# Antibody variants against a bacterial DUF6883 protein

The target is a bacterial DUF6883 domain-containing protein, and the sequence here may be one domain of it.

Target sequence: MGFLVPRSKLTEYLLNPRHPEGGSKARFFLSRGFPVDAPEVLEAALLAHAQAAQEVQRRPGLYGDGEVLVLRGPLVCPTGPVLLQSVWYRGEGEDTFRLVTAYPWREK

The binding site spans strands (including R59, D65, V70, V87, Y89 and V100), loops (including E21, L62 and Y63) and a few helical residues. The binder is an antibody Fv.

Starting sequences: VH: QVQLVQSGAEVKKPGSSVKVSCKASGYIDPLRITHWVRQAPGQGLEWMGIIIPALGTIYYNQRFKGRVTITADESTSTAYMELSSLRSEDTAVYYCARQHLLTDEIQYWGQGTLVTVSS VL: DIVMTQTPLSLSVTPGQPASISCRSSQSLVNSNGKLLLHWYLQKPGQSPQLLIYKASNRYSGVPDRFSGSGSGTDFTLKISRVEAEDVGVYYCMQTKRPPPTFGQGTKLEIK

Folding the sequences together gives this model.
């Protein structure tokens, strides 16, 4: 199963604390030691997370196309591992899930 | 709380176009879907289409066949609906509405934008 | 398109009395997970629609427990155990099982 983290997702969203919708997520990843100037470090961690994570939800695209996949498992950060939930999407006829978003997961 | 603020009322002539904006304020999760729904005076609700920017998905109700264009600008958290070749029966209140990608229901609605088409 | 038919289209109720609104779909609204993809909205006078019940029977946050939903397959019911003045407006059912999403015609609730 293939996973892709778009570069714009890294540079413009997950590592951009000034993003209108994702700033708090960016502050989280930065606080865990992921460098702004080496986005490939977060990319590699997210891909490793996706390969090892547990599938917690899968659903078809809401309007007849693709699949949405929700994963939960460890993210290995420079400061140590954290539990991460991530959301991925694969379009109709595509082989690869691309990252939509990711955030820390706290168990009850 | 999410608030959806739409552009103001418009009066248009038949054959022209209208573009309605919908700006989200407060915290917005990129997992949100923007619906467009209209309501003619004294009538029920009619679904027009959706945009899911995170998935690159746009879906239109075939009733509007080529007359509706839905777009989004994620840098300003704003969605747009443009309806072309306006007719008198397009007079309606136009709503934007938001749904979470991982749920099945619309949760939040804008205040509505009255578009009046008259000669 | 899935056709959604509401009955009655209009309802006049004395405060404190119960009310019941039916919604019928032209096709089953059960998804592959066994969930019923039917939702209820209230549009109060001069306002935008607001969510009351999702997935047939689940009250949305902040909705009073006098509102309840039930149903199966193609037949759904919204009940208000004791109607209050603030419940005035138009009630819509909406399906999200199959695109395009469609609404019932609406049921106008008034107070006698």
């Amino acid at each position: 199963m293939g996973f892709l983290v778009p570069r714009s997702k890294l540079t413009e969203y997950l590592l951009n604390p000034r993003h209108p919708e994702g700033g708090s997520k960016a502050r989280f990843f930065l606080s865990r030691g992921f460098p702004v100037d080496a986005p490939e470090v977060l990319e590699a961690a997210l891909l490793a997370h996706a390969q090892a994570a547990q599938e917690v939800q899968r659903r078809p695209g809401l309007y007849g196309d693709g699949e949405v996949l929700v994963l939960r498992g460890p993210l290995v950060c420079p400061t140590g591992p954290v539990l991460l939930q991530s959301v991925w999407y694969r379009g109709e006829g595509e082989d690869t899930f691309r990252l939509v978003t990711a955030y820390p997961w706290r168990e009850k | 709380q999410v608030q959806l603020v739409q552009s103001g009322a418009e009066v248009k002539k038949p054959g022209s176009s209208v573009k309605v904006s919908c700006k989200a304020s407060g915290y917005i999760d990129p997992l949100r879907i923007t619906h467009w729904v209209r309501q003619a005076p004294g009538q029920g609700l009619e679904w027009m289409g959706i945009i899911i920017p995170a998935l690159g998905t746009i879906y239109y109700n075939q009733r509007f066949k080529g007359r509706v264009t839905i777009t989004a600008d994620e840098s300003t958290s704003t969605a747009y609906m443009e309806l072309s070749s306006l007719r008198s029966e397009d007079t309606a209140v136009y709503y934007c509405a938001r749904q979470h990608l991982l749920t099945d229901e619309i949760q939040y609605w804008g205040q509505g934008t009255l578009v009046t088409v008259s000669s | 398109d899935i056709v959604m038919t509401q009955t009655p289209l209009s309802l006049s109720v004395t405060p404190g009395q119960p009310a019941s609104i039916s919604c019928r779909s032209s096709q089953s609204l059960v998804n592959s997970n066994g969930k019923l993809l039917l939702h209820w909205y209230l549009q109060k006078p001069g306002q935008s629609p607001q969510l009351l019940i999702y997935k047939a029977s689940n009250r949305y946050s902040g909705v009073p427990d006098r509102f309840s939903g039930s149903g199966s397959g193609t037949d759904f019911t919204l009940k208000i155990s004791r109607v209050e003045a603030e419940d005035v407006g138009v009630y819509y059912c909406m399906q999200t099982k199959r695109p395009p999403p469609t609404f019932g015609q609406g049921t106008k609730l008034e107070i006698k």

All structures and binding effects here are computed predictions, with no experiment behind them. Antibody residues are marked VH or VL, and unmarked residues belong to the target. Numbering runs sequentially along each chain, without an antibody scheme. Each variant is compared with the parent sequence, the best design so far.

## Around target Y63 and R59

In VL K35D/K97V/P99N, the lysines being replaced have no stable partner, and the proline rests on Y63. Hypothetically, would these mutations make binding worse or better?

Far better, by prediction, and this variant becomes the parent sequence. VL N99 still rests on Y63, VL V97 grazes it, and VL D35 has no partner. The VH T103 backbone now hydrogen-bonds to R59 and VL N33 meets P60, while VH I50 loosens from Y63 and VH S77 loses its bond to E21. The loops may settle more favorably, but no single mutation can be credited.

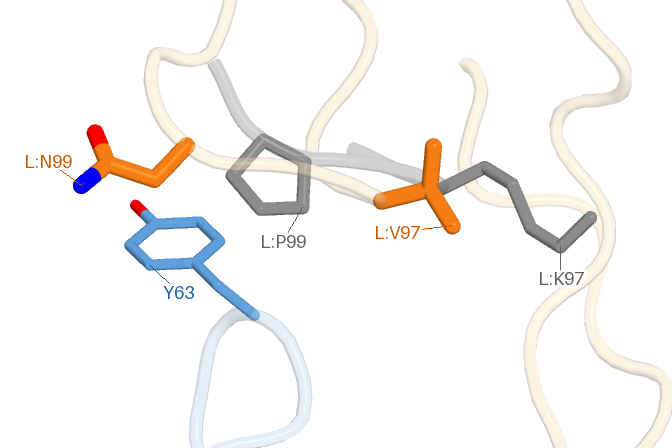
VL P99N/K97V beside target Y63, with old side chains in gray, new ones in orange and target residues in blue. The close-ups each come from a single predicted structure, whose polar contacts are dashed; the text goes by what most predictions agree on, which may be fewer bonds.

VH Y59 hydrogen-bonds to D65, and VH D104 forms a salt bridge with R59. Does VH Y59S/D104S hold the target more firmly than the parent sequence does?

No, far less firmly in the prediction. No reliable pose emerges, so new contacts cannot be read. Serine is probably too short to stand in for tyrosine, and it lacks aspartate's charge.

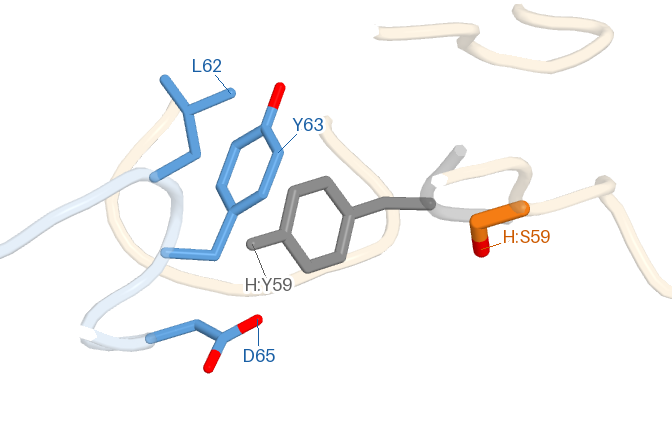
VH Y59S with target L62, Y63 and D65.

VH D104V replaces only the aspartate that pairs with R59. Is it neutral as far as binding goes?

No, it is predicted to be detrimental. Valine finds no lasting contact. A backbone bond to R59 passes from VH T103 to VH L101, and VH R32 pairs with E21, but these shifts apparently cannot replace a negative charge beside R59.

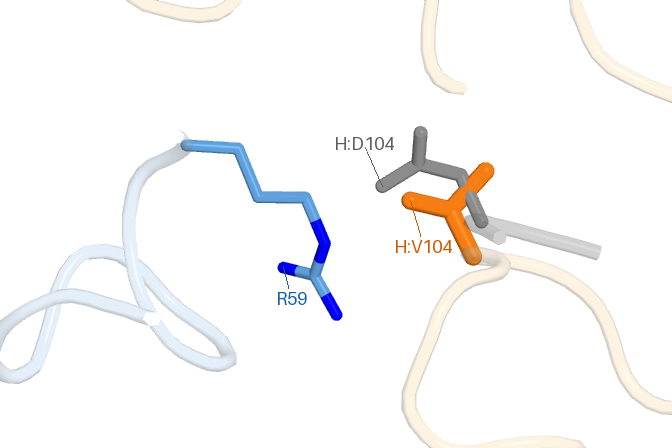
VH D104V beside target R59.

VH L101 lies against V100, the VH T103 backbone bonds to R59, and VL T96 brushes Y63. VH L101Y/VH T103N/VL T96I: keep or toss, binding-wise?

Toss; predicted binding worsens greatly. The antibody cannot be placed with confidence, so contacts offer no explanation. Crowding by the tyrosine is one possibility.

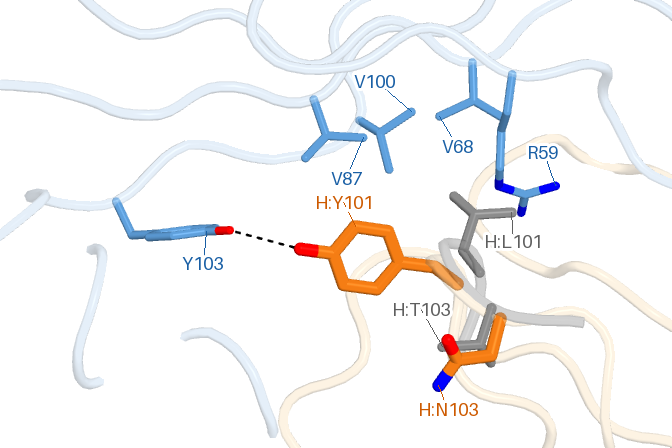
VH L101Y/T103N with target R59, V68, V87, V100 and Y103.

## The strand surface and its neighboring loop

VH L31 sits on V87 and T101, VH L102 covers V70 while its backbone bonds to R59, and VL V97 grazes Y63. At a best estimate, does VH L31N/VH L102W/VL V97N strengthen, weaken or preserve binding?

It weakens binding greatly, by this computed estimate. VH N31 leaves its old patch, lies against V100, and hydrogen-bonds to K9 and the V100 backbone. VH W102 keeps the backbone bond but loses V70, and VL N97 skims Y63 and G64. The new polar bonds seem a poor exchange for leucine packing.

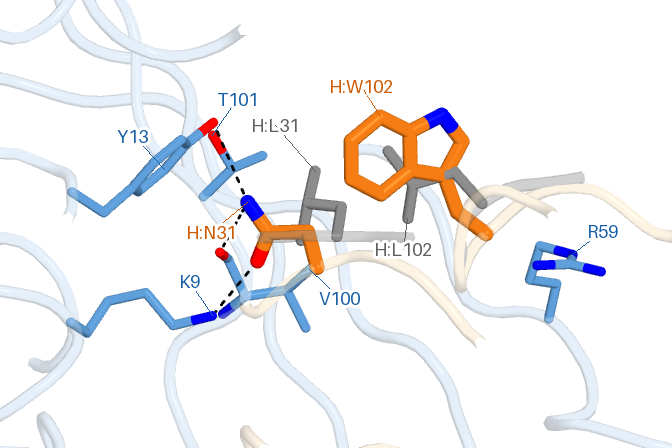
VH L102W/L31N with target K9, Y13, R59, V100 and T101, the old binder overlaid on the new pose.

VH I50Y/Q99Y replaces an isoleucine that just reaches L62 and Y63 and a glutamine that just reaches L62. Would it make the antibody worse at binding, or better?

Worse, in the prediction. Both tyrosines press against L62 and Y63, VH H35 engages Y63, and VH L101 reaches Y89, while the links from VH T103 to R59 and VL N33 to P60 disappear. The added bulk may displace neighboring loops, so extra contact need not mean a better fit.

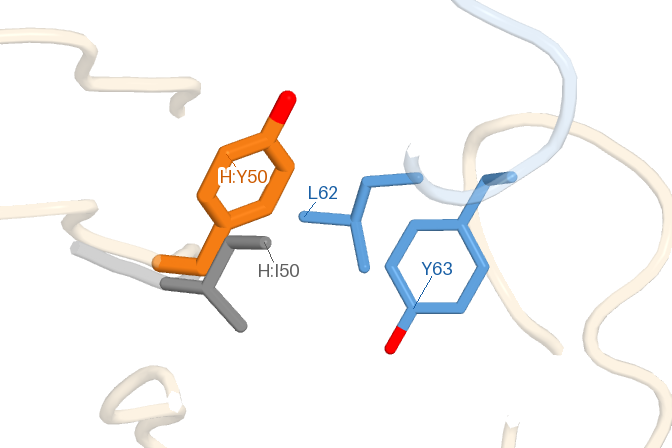
VH I50Y with target L62 and Y63, the old binder overlaid on the new pose.

VH L55 nestles against Y89 and V100. Does VH L55R leave the target more firmly bound?

No, about as firmly in the prediction, and the parent sequence stays. Arginine keeps Y89, trades V100 for G91 and forms salt bridges with D65 and E94, while VH I52 and VH A54 add packing. The cost of stripping water from the charges may cancel these gains.

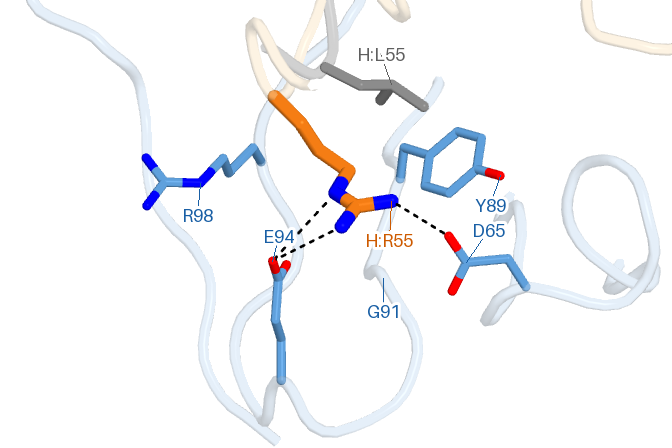
VH L55R with target D65, Y89, G91, E94 and R98, the old binder overlaid on the new pose.

VH L102Q changes the leucine that covers V70 and bonds through its backbone to R59. Is this mutation neutral for binding?

No, the predicted effect is harmful. Glutamine retains the backbone bond and adds a hydrogen bond to Q57, and VH I52 meets L62, but the V70 packing is gone. As with tryptophan, that loss suggests a need for a well-fitted aliphatic side chain.

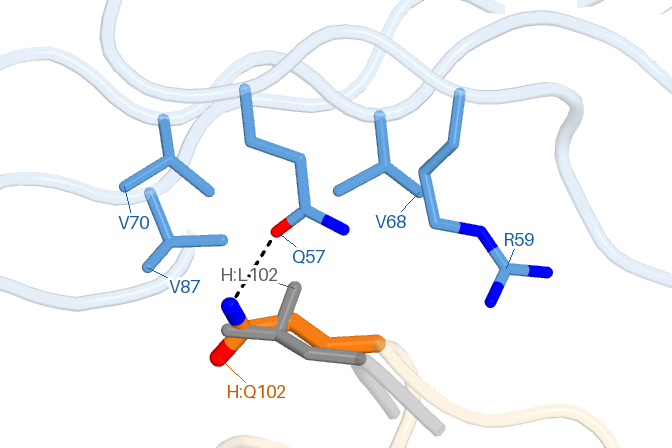
VH L102Q with target Q57, R59, V68, V70 and V87.

## Target D65 and the rim of the site

VH Y59V/D104Q replaces the tyrosine bonded to D65 and the aspartate paired with R59. For binding, keep or toss?

Toss; predicted binding falls sharply, and no dependable pose is found. Valine's side chain cannot hydrogen-bond, and glutamine is uncharged. Both double variants at these positions fare worse than VH D104V alone, which suggests that VH Y59 also contributes.

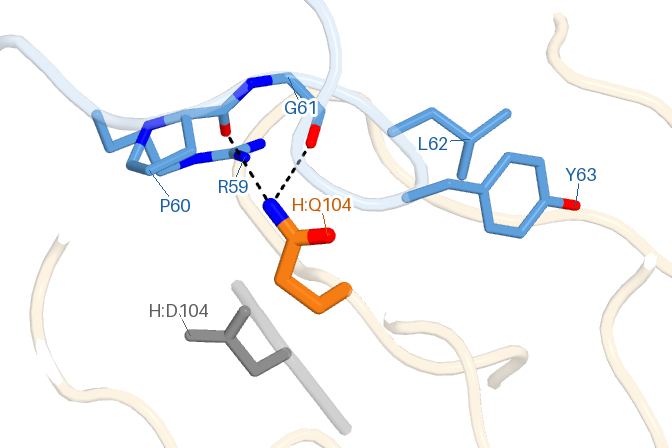
VH D104Q with target R59, P60, G61, L62 and Y63.

VH T57 has no persistent contact with the target. Is VH T57K likely to strengthen, weaken or preserve binding?

It strengthens predicted binding and joins the parent sequence. Lysine forms a salt bridge with D65 and lies along Y89, a pairing that probably suits its charged tip and long hydrocarbon stem. Elsewhere, VH R32 pairs with E21, VH I50 settles on Y63, and VL N33 bonds to the R58 backbone.

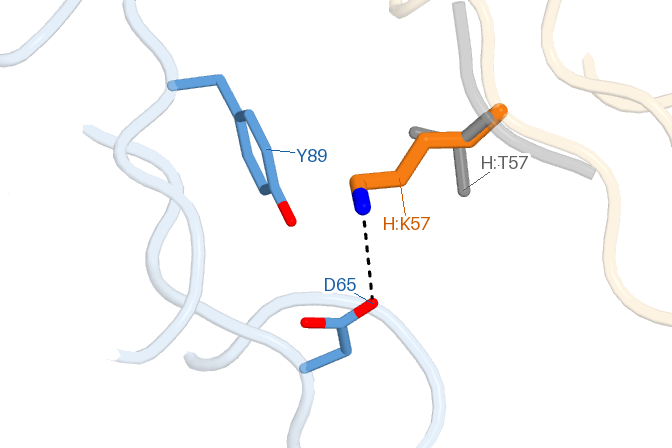
VH T57K with target D65 and Y89.

VH R32 pairs with E21, VH L101 skims R59, and VL N99 rests on Y63. Would VH R32K/VH L101I/VL N99Y make binding worse or better?

Worse, as modelled. VH K32 has no stable partner, whereas VH I101 and VL Y99 keep their predecessors' contacts. The lost E21 salt bridge is a plausible cause, perhaps reflecting lysine's shorter reach, though this variant does not isolate it.

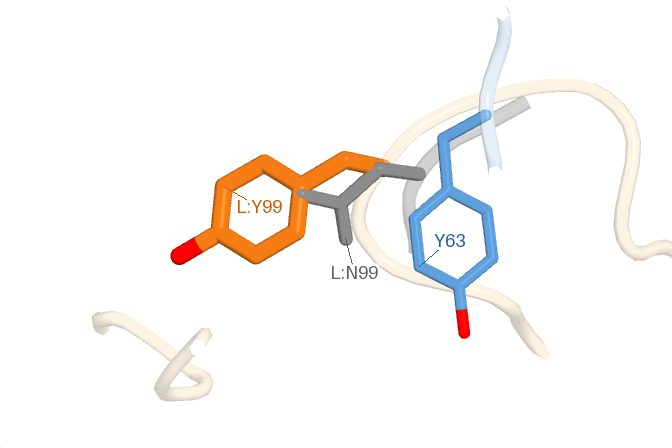
VL N99Y beside target Y63.

The VH T103 backbone bonds to R59, and VL N31 lightly touches P60. Does VH T103R/VL N31L grip the target more firmly than the parent sequence?

No, about as firmly by prediction, and neither mutation is carried forward. VH R103 only grazes R59, VL L31 has no lasting contact, and VL N33 loses its bond to R58. The lost hydrogen bonds appear to be dispensable or compensated.

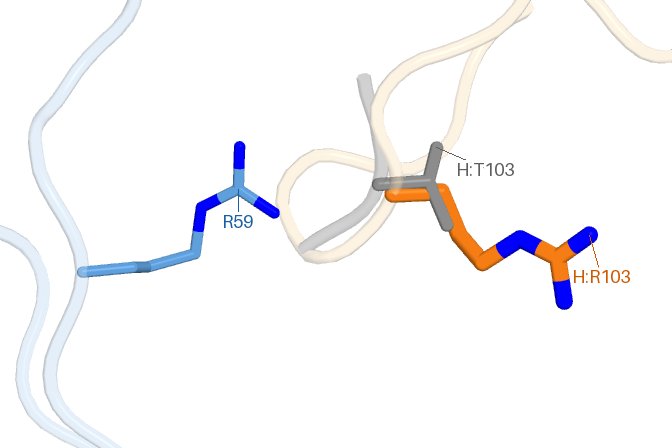
VH T103R beside target R59.

VH L55D/VL N31Y replaces the leucine on Y89 and V100 and the asparagine brushing P60. Is the change neutral for binding?

No, it is predicted to be strongly detrimental. VH D55 lies against R98 but close to the like-charged E94. VH K57 loses D65 and Y89, and VH R32 loses E21. VL Y31 meets P60 and bonds to the G64 backbone, and some VH packing is added. Since arginine is tolerated at VH 55, charge repulsion is a reasonable suspect, although the tyrosine may share the blame.

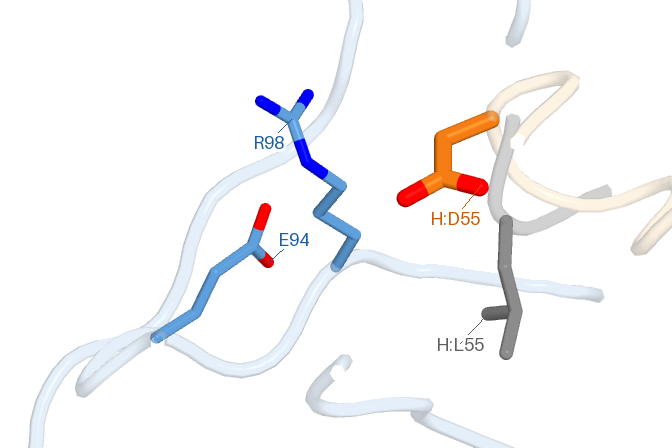
VH L55D with target E94 and R98, the old binder overlaid on the new pose.

VH I33 leans on L62, and VL S32 just reaches P60. VH I33T/VL S32T: keep or toss?

Keep; predicted binding improves, and both mutations enter the parent sequence. VH T33 only brushes L62, and VL T32 still just reaches P60. VH L101 now covers L62 and VH E74 meets E21, while VH P30 and VH I50 lose their packing on Y13 and Y63, respectively. The smaller residue at VH 33 may make room for VH L101, but the contacts do not clearly explain the gain.

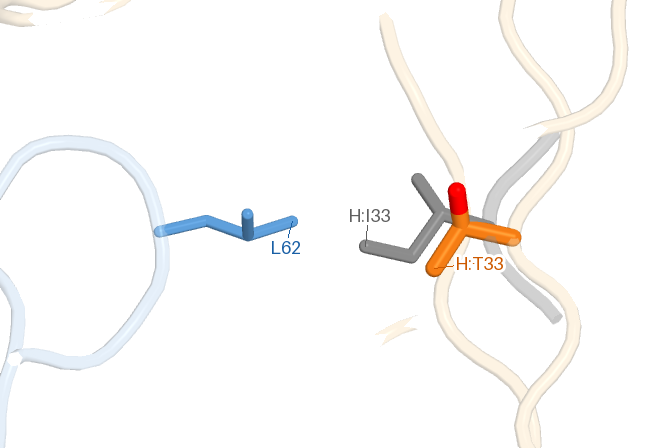
VH I33T beside target L62.

VH I58 has no regular target partner, and the VH T103 backbone bonds to R59. What is the best estimate for VH I58T/T103K: binding strengthened, weakened or preserved?

Roughly preserved, by this prediction, so the parent sequence stands. VH T58 remains unengaged, VH K103 skims R59 and L62, and the VH A54 backbone bonds to K9. VH 103 again seems to tolerate a long basic side chain.

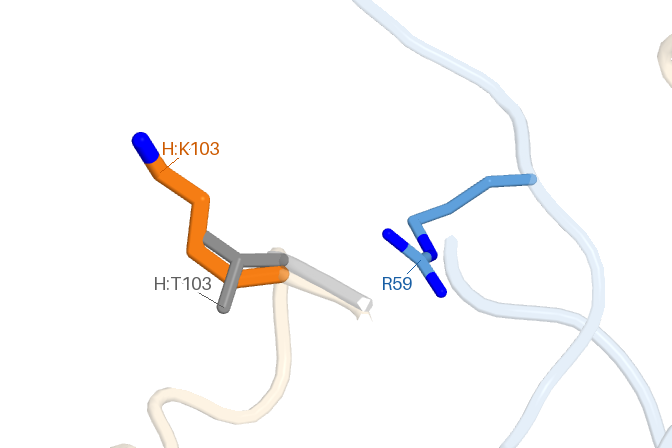
VH T103K beside target R59.

## The interface as a whole

The best design of the series combines VL K35D/K97V/P99N, VH T57K and VH I33T/VL S32T. It is predicted to bind far better than the starting antibody, and its interface is modelled with confidence.

Final sequences: VH: QVQLVQSGAEVKKPGSSVKVSCKASGYIDPLRTTHWVRQAPGQGLEWMGIIIPALGKIYYNQRFKGRVTITADESTSTAYMELSSLRSEDTAVYYCARQHLLTDEIQYWGQGTLVTVSS VL: DIVMTQTPLSLSVTPGQPASISCRSSQSLVNTNGDLLLHWYLQKPGQSPQLLIYKASNRYSGVPDRFSGSGSGTDFTLKISRVEAEDVGVYYCMQTVRNPPTFGQGTKLEIK

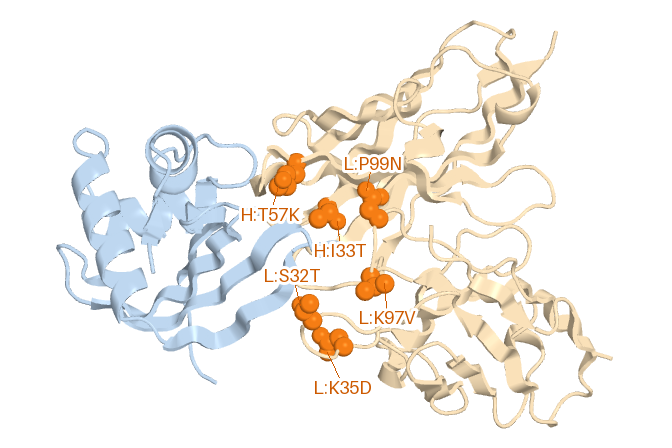
The whole final complex, with the target in pale blue, the binder in pale orange and side chains that differ from the start as orange spheres.

The predictions favor matched charges around a hydrophobic center. Single mutations give the clearest support for aspartate at VH 104 facing R59, lysine at VH 57 reaching D65 and Y89, and leucine at VH 102 on V70. Combined mutations suggest, less directly, keeping tyrosine at VH 59 for D65, leucine at VH 31 for V87 and T101, and arginine at VH 32 for E21. In the best design, VH L101 covers L62, while VH W47, VH Y59, VL N99 and VL P101 surround Y63.

VH 55 accepts leucine or arginine, and VH 103 appears to accept threonine, lysine or arginine. The predictions disfavor variants that put an acid near E94, crowd L62 and Y63 with extra aromatic rings, or exchange the leucine packing at VH 31 and VH 102 for hydrogen bonds.